A minibinder for Elongin-B, mutant by mutant

Our target is Elongin-B, a small ubiquitin-like protein that partners with Elongin-C. The site is an exposed strand, with a helix on one side and, on the other, a neighbouring strand and a proline-containing loop.

Here is the target: NTSQDVFLMIRRHKTTIFTDAKESSTVYELKRIVEGILKRPPEEQRLYKDDQLLEDTKTLGDCGFTSQTARPQAPATVGLALRTA

And here is our starting binder, 63 residues long: GREIEILFGAKKVSINPEDKIITAYISISKGKEEEIKENYEVIKEILKKEYGAEKVILFVKSQ

In silico complex, binder last:
Amino acid sequence: NTSQDVFLMIRRHKTTIFTDAKESSTVYELKRIVEGILKRPPEEQRLYKDDQLLEDTKTLGDCGFTSQTARPQAPATVGLALRTA
Amino acid sequence: GREIEILFGAKKVSINPEDKIITAYISISKGKEEEIKENYEVIKEILKKEYGAEKVILFVKSQ
Repeated sequence: NTSQDVFLMIRRHKTTIFTDAKESSTVYELKRIVEGILKRPPEEQRLYKDDQLLEDTKTLGDCGFTSQTARPQAPATVGLALRTA
Repeated sequence: GREIEILFGAKKVSINPEDKIITAYISISKGKEEEIKENYEVIKEILKKEYGAEKVILFVKSQ
């Protein structure tokens, strides 16, 4: 399994999380990373590429994040919205 | 991160010893976000070297 890394900025309001992930990882797995930092579970999170809501079961590659477009010097942006509990 | 503290005033670093993942919590002044973005790779390398981490996550909060 030779999945490539993608480099991401996950942004909400005045916060940005810089992380890498495998292109083969799922949106849900990315939400777990966010949960460890923001202490909000995946079901309270919505992740976006541009204006498109990302589905939990899709891989980051399926969502259009590739090693060529999400590079260390130019990370791709993932929008984050949190549901108020 | 002493070098990160000098540059950006980072206040907290969290290390998961089992996974060798470091999360740096960095608070910055408004308008400094681009400096983090432009220096992301260097910041990551500094933290990996300083703490022996295999993966670095930066959590940046602007004022």

Everything I say about structure and binding comes from computed predictions, and none of it has been measured.

The binder lays its third strand along the target's, with L58, V60 and S62 making backbone hydrogen bonds to target F18, T16 and K14. Binder I57 and F59 reach the target's helix, while K55 forms a salt bridge with target D20. From the binder's second helix, I36 and Y40 rest on target F18, K37 on M9, and E41 on P72. Each mutant is compared with the best design so far, which I'll call the baseline. Mutations are always in the binder.

We begin with Y40→R, K44→E and K55→F, and the predicted verdict is strongly affinity-reducing. The model cannot place this mutant with confidence. It gives up the aromatic ring against target F18 and the salt bridge to target D20, and puts a negative charge near that aspartate. Any of these could be responsible.

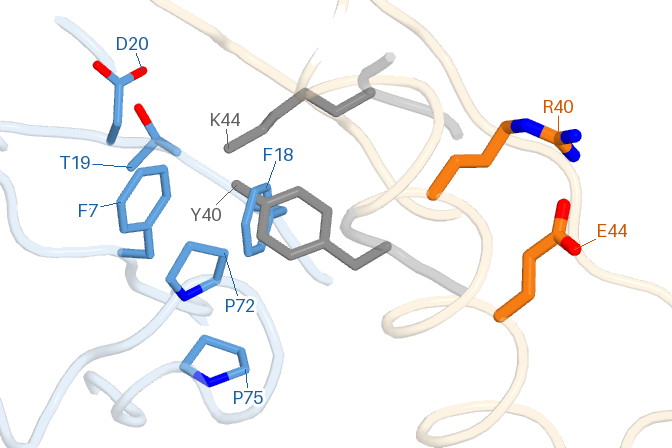
Y40→R and K44→E near target F7, F18 and D20, with old side chains in gray, new ones in orange and target residues in blue. Throughout, dashed lines are the polar contacts of just the one model drawn; the description keeps to bonds found in a majority of the models.

The mutant with E41→K and V60→I is predicted to bind less avidly than the baseline. Isoleucine keeps valine's backbone bond to target T16 and its contact with F18, whereas the lysine loses glutamate's hold on target P72. That makes position 41 the more visible suspect, though the two are not separated.

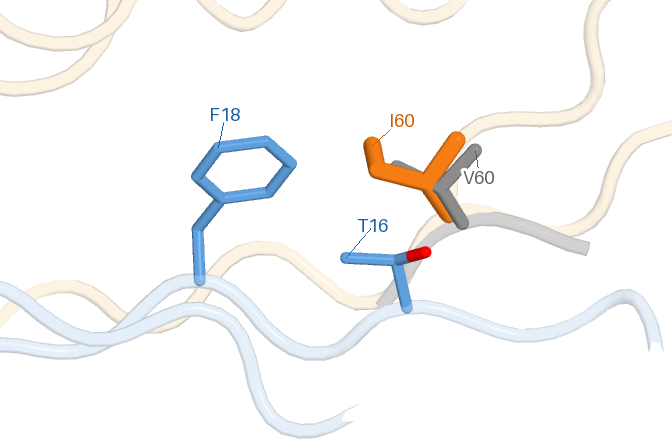
V60→I beside target T16 and F18.

With K55→M and L58→Q, the binder appears in the model to bind far less tightly, and no reliable complex emerges. Methionine cannot form lysine's salt bridge with target D20, and glutamine puts a polar group where leucine covered target F18. Either could undermine the paired strand.

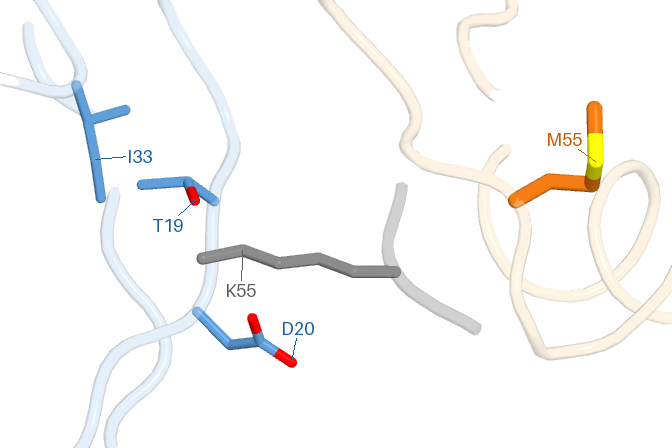
K55→M, overlaid on the baseline pose, near target T19, D20 and I33.

Incorporating K37→W is expected to reduce affinity. The lysine lay against target M9; tryptophan touches M9, F18, Q73, A74 and P75, and binder Y40 picks up contacts too. So a broader footprint need not make a better design. The contacts don't explain the loss, though a rigid, bulky ring may fit awkwardly here.

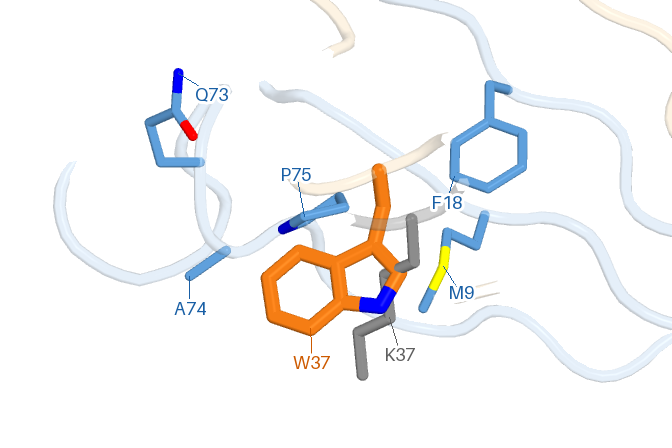
K37→W among target M9, F18, Q73, A74 and P75.

Now take L58→S, F59→L and V60→A, whose predicted affinity comes out far behind the baseline, with no dependable placement. Binder L58 and V60 covered target F18, while F59 spanned T15, I17, I37 and L38. All three side chains shrink, which probably strips hydrophobic packing from both faces of the strand.

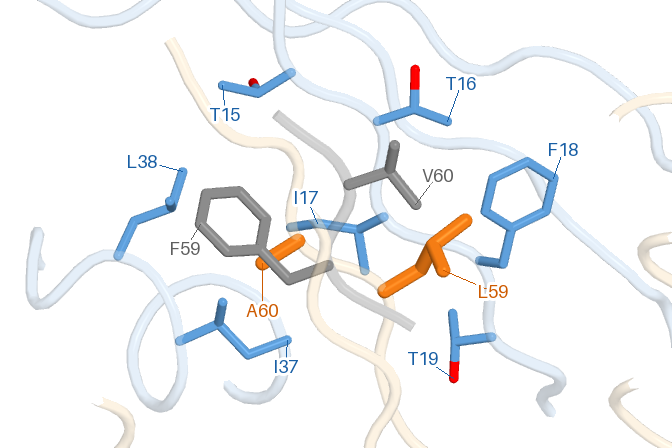
F59→L and V60→A, overlaid on the baseline pose, near target T15, I17, F18, I37 and L38.

For I36→L with V56→I, the computed call is affinity-reducing. Leucine still sits on target F18, and position 56 still only grazes the target. Binder E33 gains a salt bridge with target R11, while binder I57 loses target T19. These small shifts offer no clear explanation.

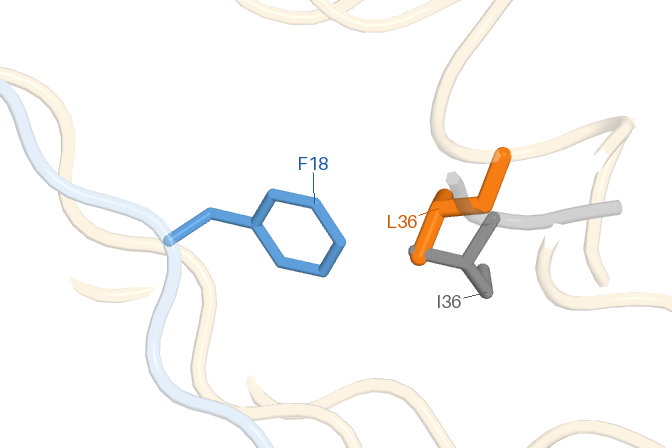
I36→L against target F18.

The mutant carrying T23→E, K37→E and I57→W is expected to bind much less avidly, and its position on the target is uncertain. Binder T23 brushed target I37, and binder I57 rested on it, so a charge and a large ring now arrive by that hydrophobic residue. The lysine over target M9 also reverses charge. We cannot apportion the blame.

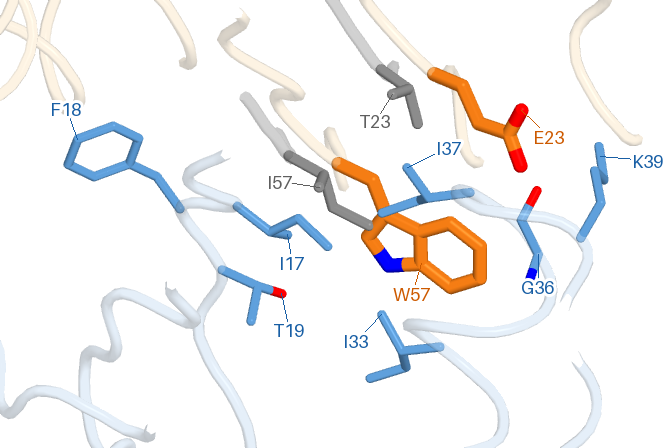
I57→W and T23→E near target T19, I33 and I37.

With E41→N, the binder is predicted to bind more tightly. Asparagine keeps the contact with target P72, and binder Y40 and K44 now settle onto target F7, although binder K55 loses its salt bridge to D20. A shorter, neutral side chain may let the helix sit more comfortably. This becomes our baseline.

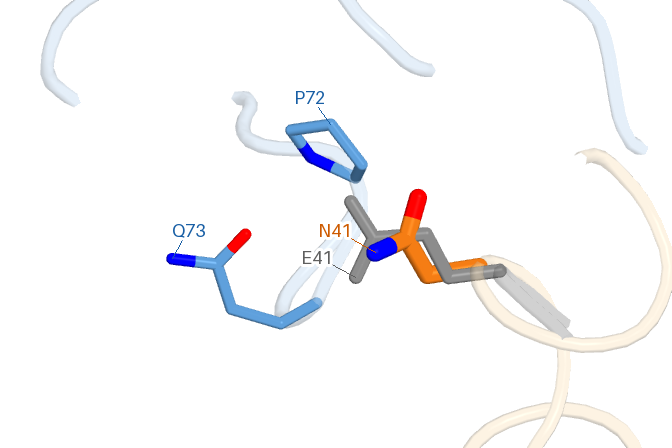
E41→N beside target P72 and Q73.

Incorporating Y40→F and K61→L is predicted to lower affinity. Without its hydroxyl, the ring keeps target F7 and F18 and adds T19. Position 61 moves from target T15 to K14, and binder Q63 loses its backbone bond to K14. Binder K44 trades target F7 for a salt bridge with D20. With gains and losses mixed, the cause is unclear.

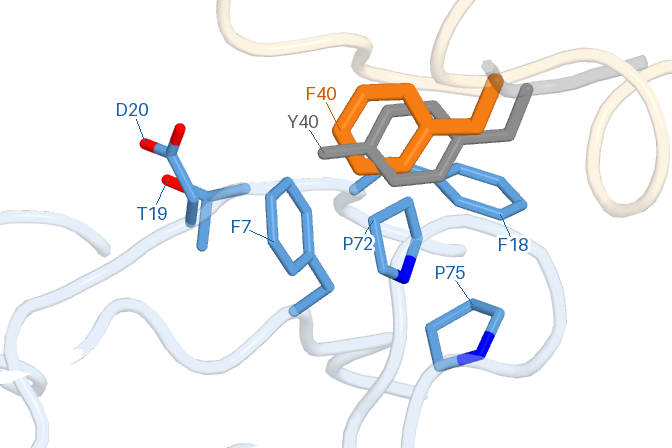
Y40→F among target F7, F18, T19 and D20.

The modelled affinity of the mutant with Y25→V, V60→I and K61→A comes out far behind, and no trustworthy arrangement is found. Binder Y25 lightly touched target I37 and binder K61 lay along T15; both are cut back. V60→I has now appeared in two mutants predicted to be weaker, but never alone.

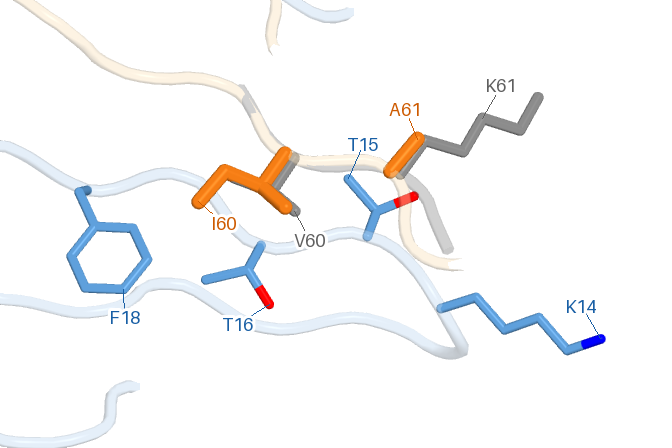
V60→I and K61→A, overlaid on the baseline pose, near target K14, T15, T16 and F18.

For A10→G with Y40→F, the predicted label is affinity-reducing. Position 10 makes no lasting contact with the target either way. This time the phenylalanine touches target F18 and T19, but both it and binder K44 lose F7. That may matter, as may a loop made floppier by glycine.

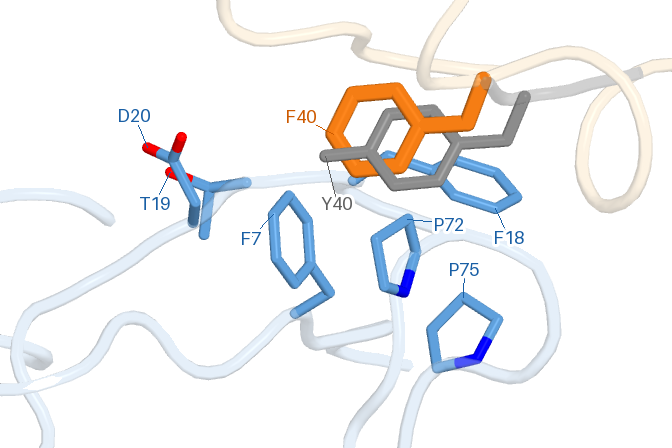
Y40→F near target F7, F18, T19 and P75.

The mutant with A10→V, E38→K and Y40→F is expected to bind more avidly than the baseline. Binder positions 10 and 38 stay off the target, while F40 keeps target F7 and F18 and adds T19 and P75. Binder E33 gains a hydrogen bond to target T16, K37 reaches P75, and K44 exchanges F7 for a salt bridge with D20. Since Y40→F also appeared in two mutants predicted to be weaker, its companions seem to matter, perhaps by shaping the binder itself. We carry all three forward.

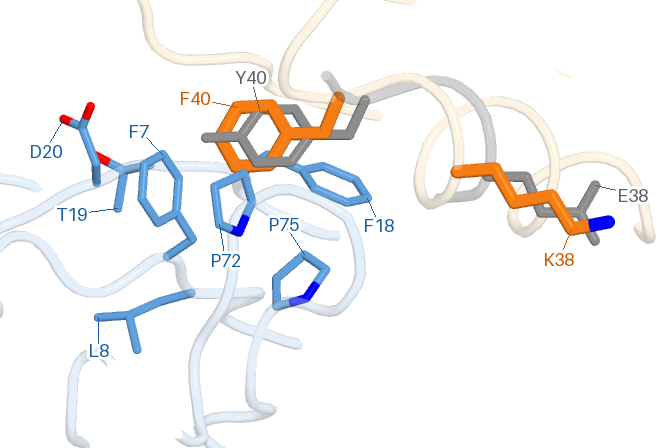
Y40→F and E38→K, with target F7, F18, T19 and P75.

With N16→D, the binder appears in the model to bind about as tightly. Neither residue has a persistent contact with the target, so the added charge probably has little to act on. We keep the asparagine.

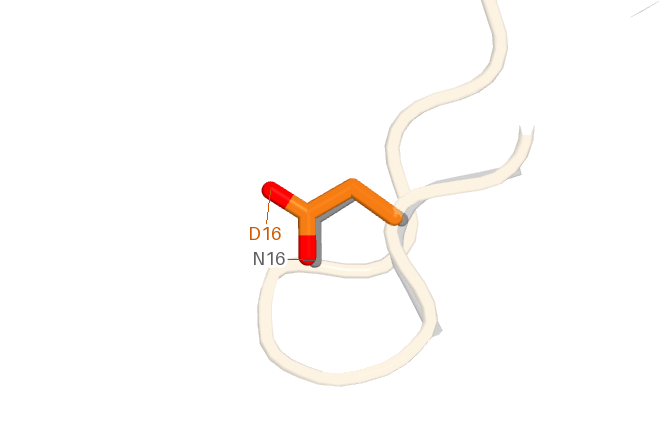
N16→D, with no target residue close enough to be drawn.

Incorporating I57→H, L58→I and F59→A is expected to weaken binding. Histidine keeps target I37, adds I33 and hydrogen-bonds to T19. Isoleucine retains the backbone bond to target F18 but loses leucine's packing there, and alanine only skims the surface phenylalanine covered. Binder T23 and Y25 gain contacts with target I37, apparently too little to compensate.

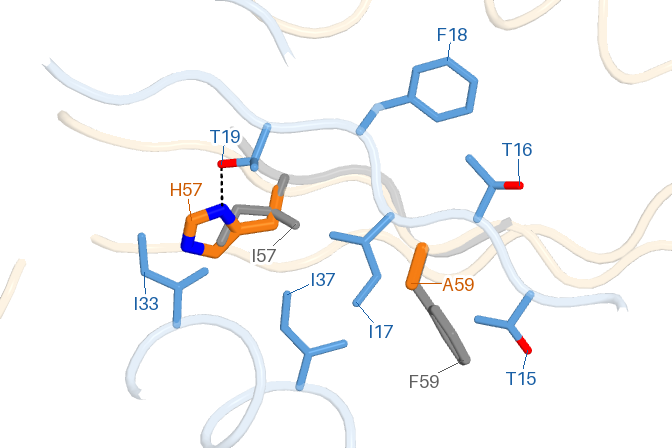
I57→H and F59→A near target T15, I17, T19, I33 and I37.

The computed affinity of F59→R comes out far behind the baseline. Phenylalanine covered target T15, I17, I37 and L38; arginine holds on to none of them. The binder shifts, and its F40 loses target F7 and T19. This single mutation suggests that the largely hydrophobic patch needs a nonpolar partner and accommodates a charge poorly.

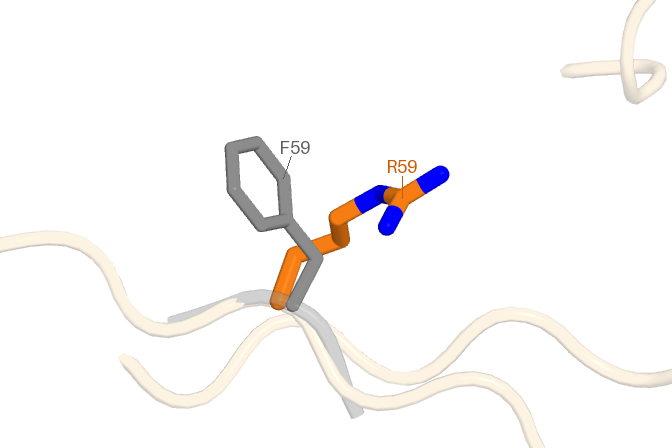
F59→R, with the old binder overlaid on the new pose and no target residue close enough to be drawn.

For E33→M, the prediction reads affinity-neutral. Glutamate made a salt bridge with target R11 and a hydrogen bond to T16; methionine instead leans on target F18. Hydrophobic contact may roughly make up for the polar ones. The baseline keeps its glutamate.

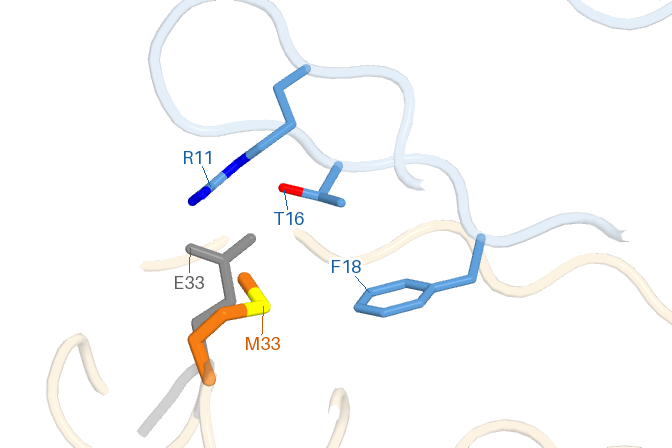
E33→M near target R11, T16 and F18.

The K37→N mutant is predicted to bind far less avidly. Lysine stretched across target M9, F18 and P75, but asparagine reaches only F18, and binder E33 loses both R11 and T16 on the target. Taken with the tryptophan result, this suggests a need for a long, slim, flexible side chain, with lysine's hydrocarbon stem doing the packing.

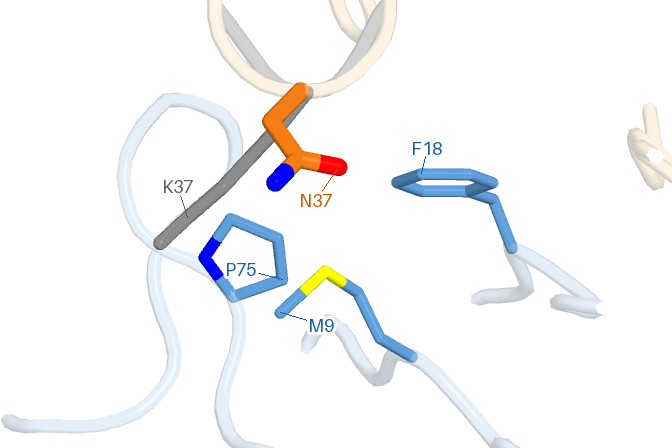
K37→N near target M9, F18 and P75.

With I21→L and K61→L, the binder appears, by prediction, to bind about as tightly as before. Position 21 stays clear of the target, and position 61 again swaps target T15 for K14. Leucine at 61 thus looks tolerable in this setting, but neither mutation is kept.

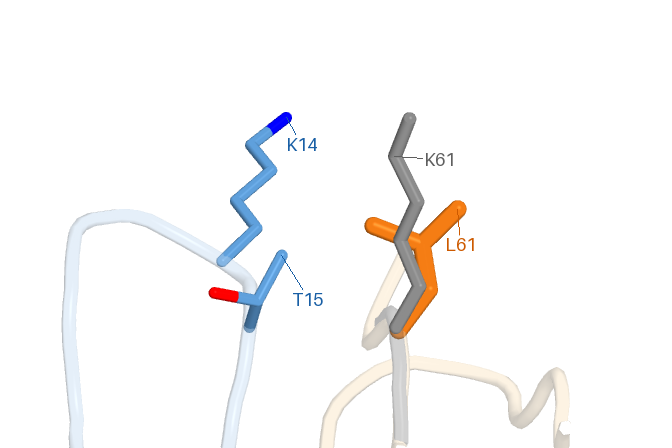
K61→L beside target K14 and T15.

Incorporating I28→A and G31→E is predicted to boost affinity. Neither position has a steady contact with the target, before or after. Elsewhere, binder N41 gains target F7 and S62 packs against K14, while K61 leaves T15. The effect is presumably indirect; replacing glycine with glutamate could steady the second helix, but neither mutation is tested alone. Both are kept.

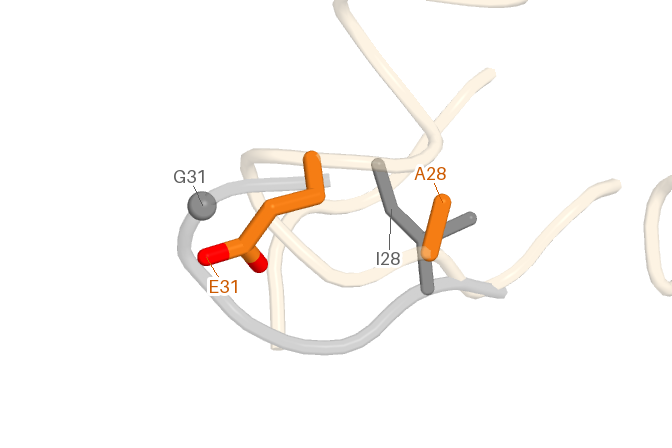
I28→A and G31→E, with no target residue close enough to be drawn.

That gives us our best design, with A10→V, I28→A, G31→E, E38→K, Y40→F and E41→N. It is predicted to bind far better than the starting binder, with a confidently modelled interface.

Here is its sequence: GREIEILFGVKKVSINPEDKIITAYISASKEKEEEIKKNFNVIKEILKKEYGAEKVILFVKSQ

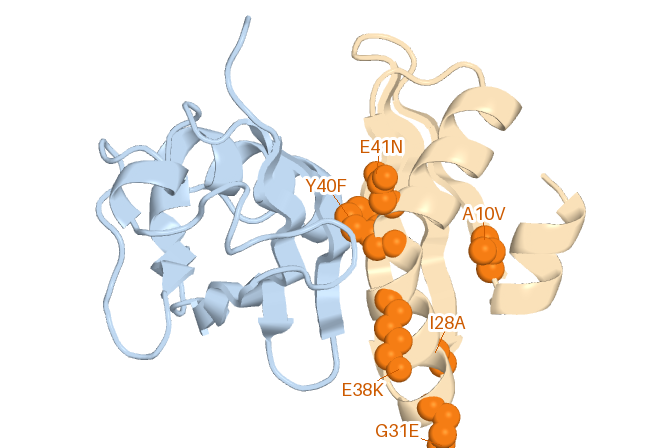
The whole final complex, with the target in pale blue, the binder in pale orange and the side chains that differ from the start as orange spheres.

So what does Elongin-B want? The predictions favor a binder strand that pairs through positions 58, 60 and 62 with target F18, T16 and K14. On one face, they favor phenylalanine at 59 over target T15, I17, I37 and L38, with I57 alongside. On the other, they favor enclosing target F18 with binder I36, L58, V60 and an aromatic ring at 40, where phenylalanine's merit depends on its company.

Along the binder's helix, they favor lysine at 37 across target M9, F18 and P75, and the small, neutral asparagine at 41 by F7 and P72. Position 33 accepts glutamate or methionine. Binder K44 and K55 suit target D20, though their value is never tested separately.

The changes to avoid, on these predictions, are arginine at 59, a short polar or bulky aromatic residue at 37, and combinations that thin out the strand's hydrophobic side chains. And keep an eye on the rest of the binder, because four of the six mutations we retain make no steady contact with the target.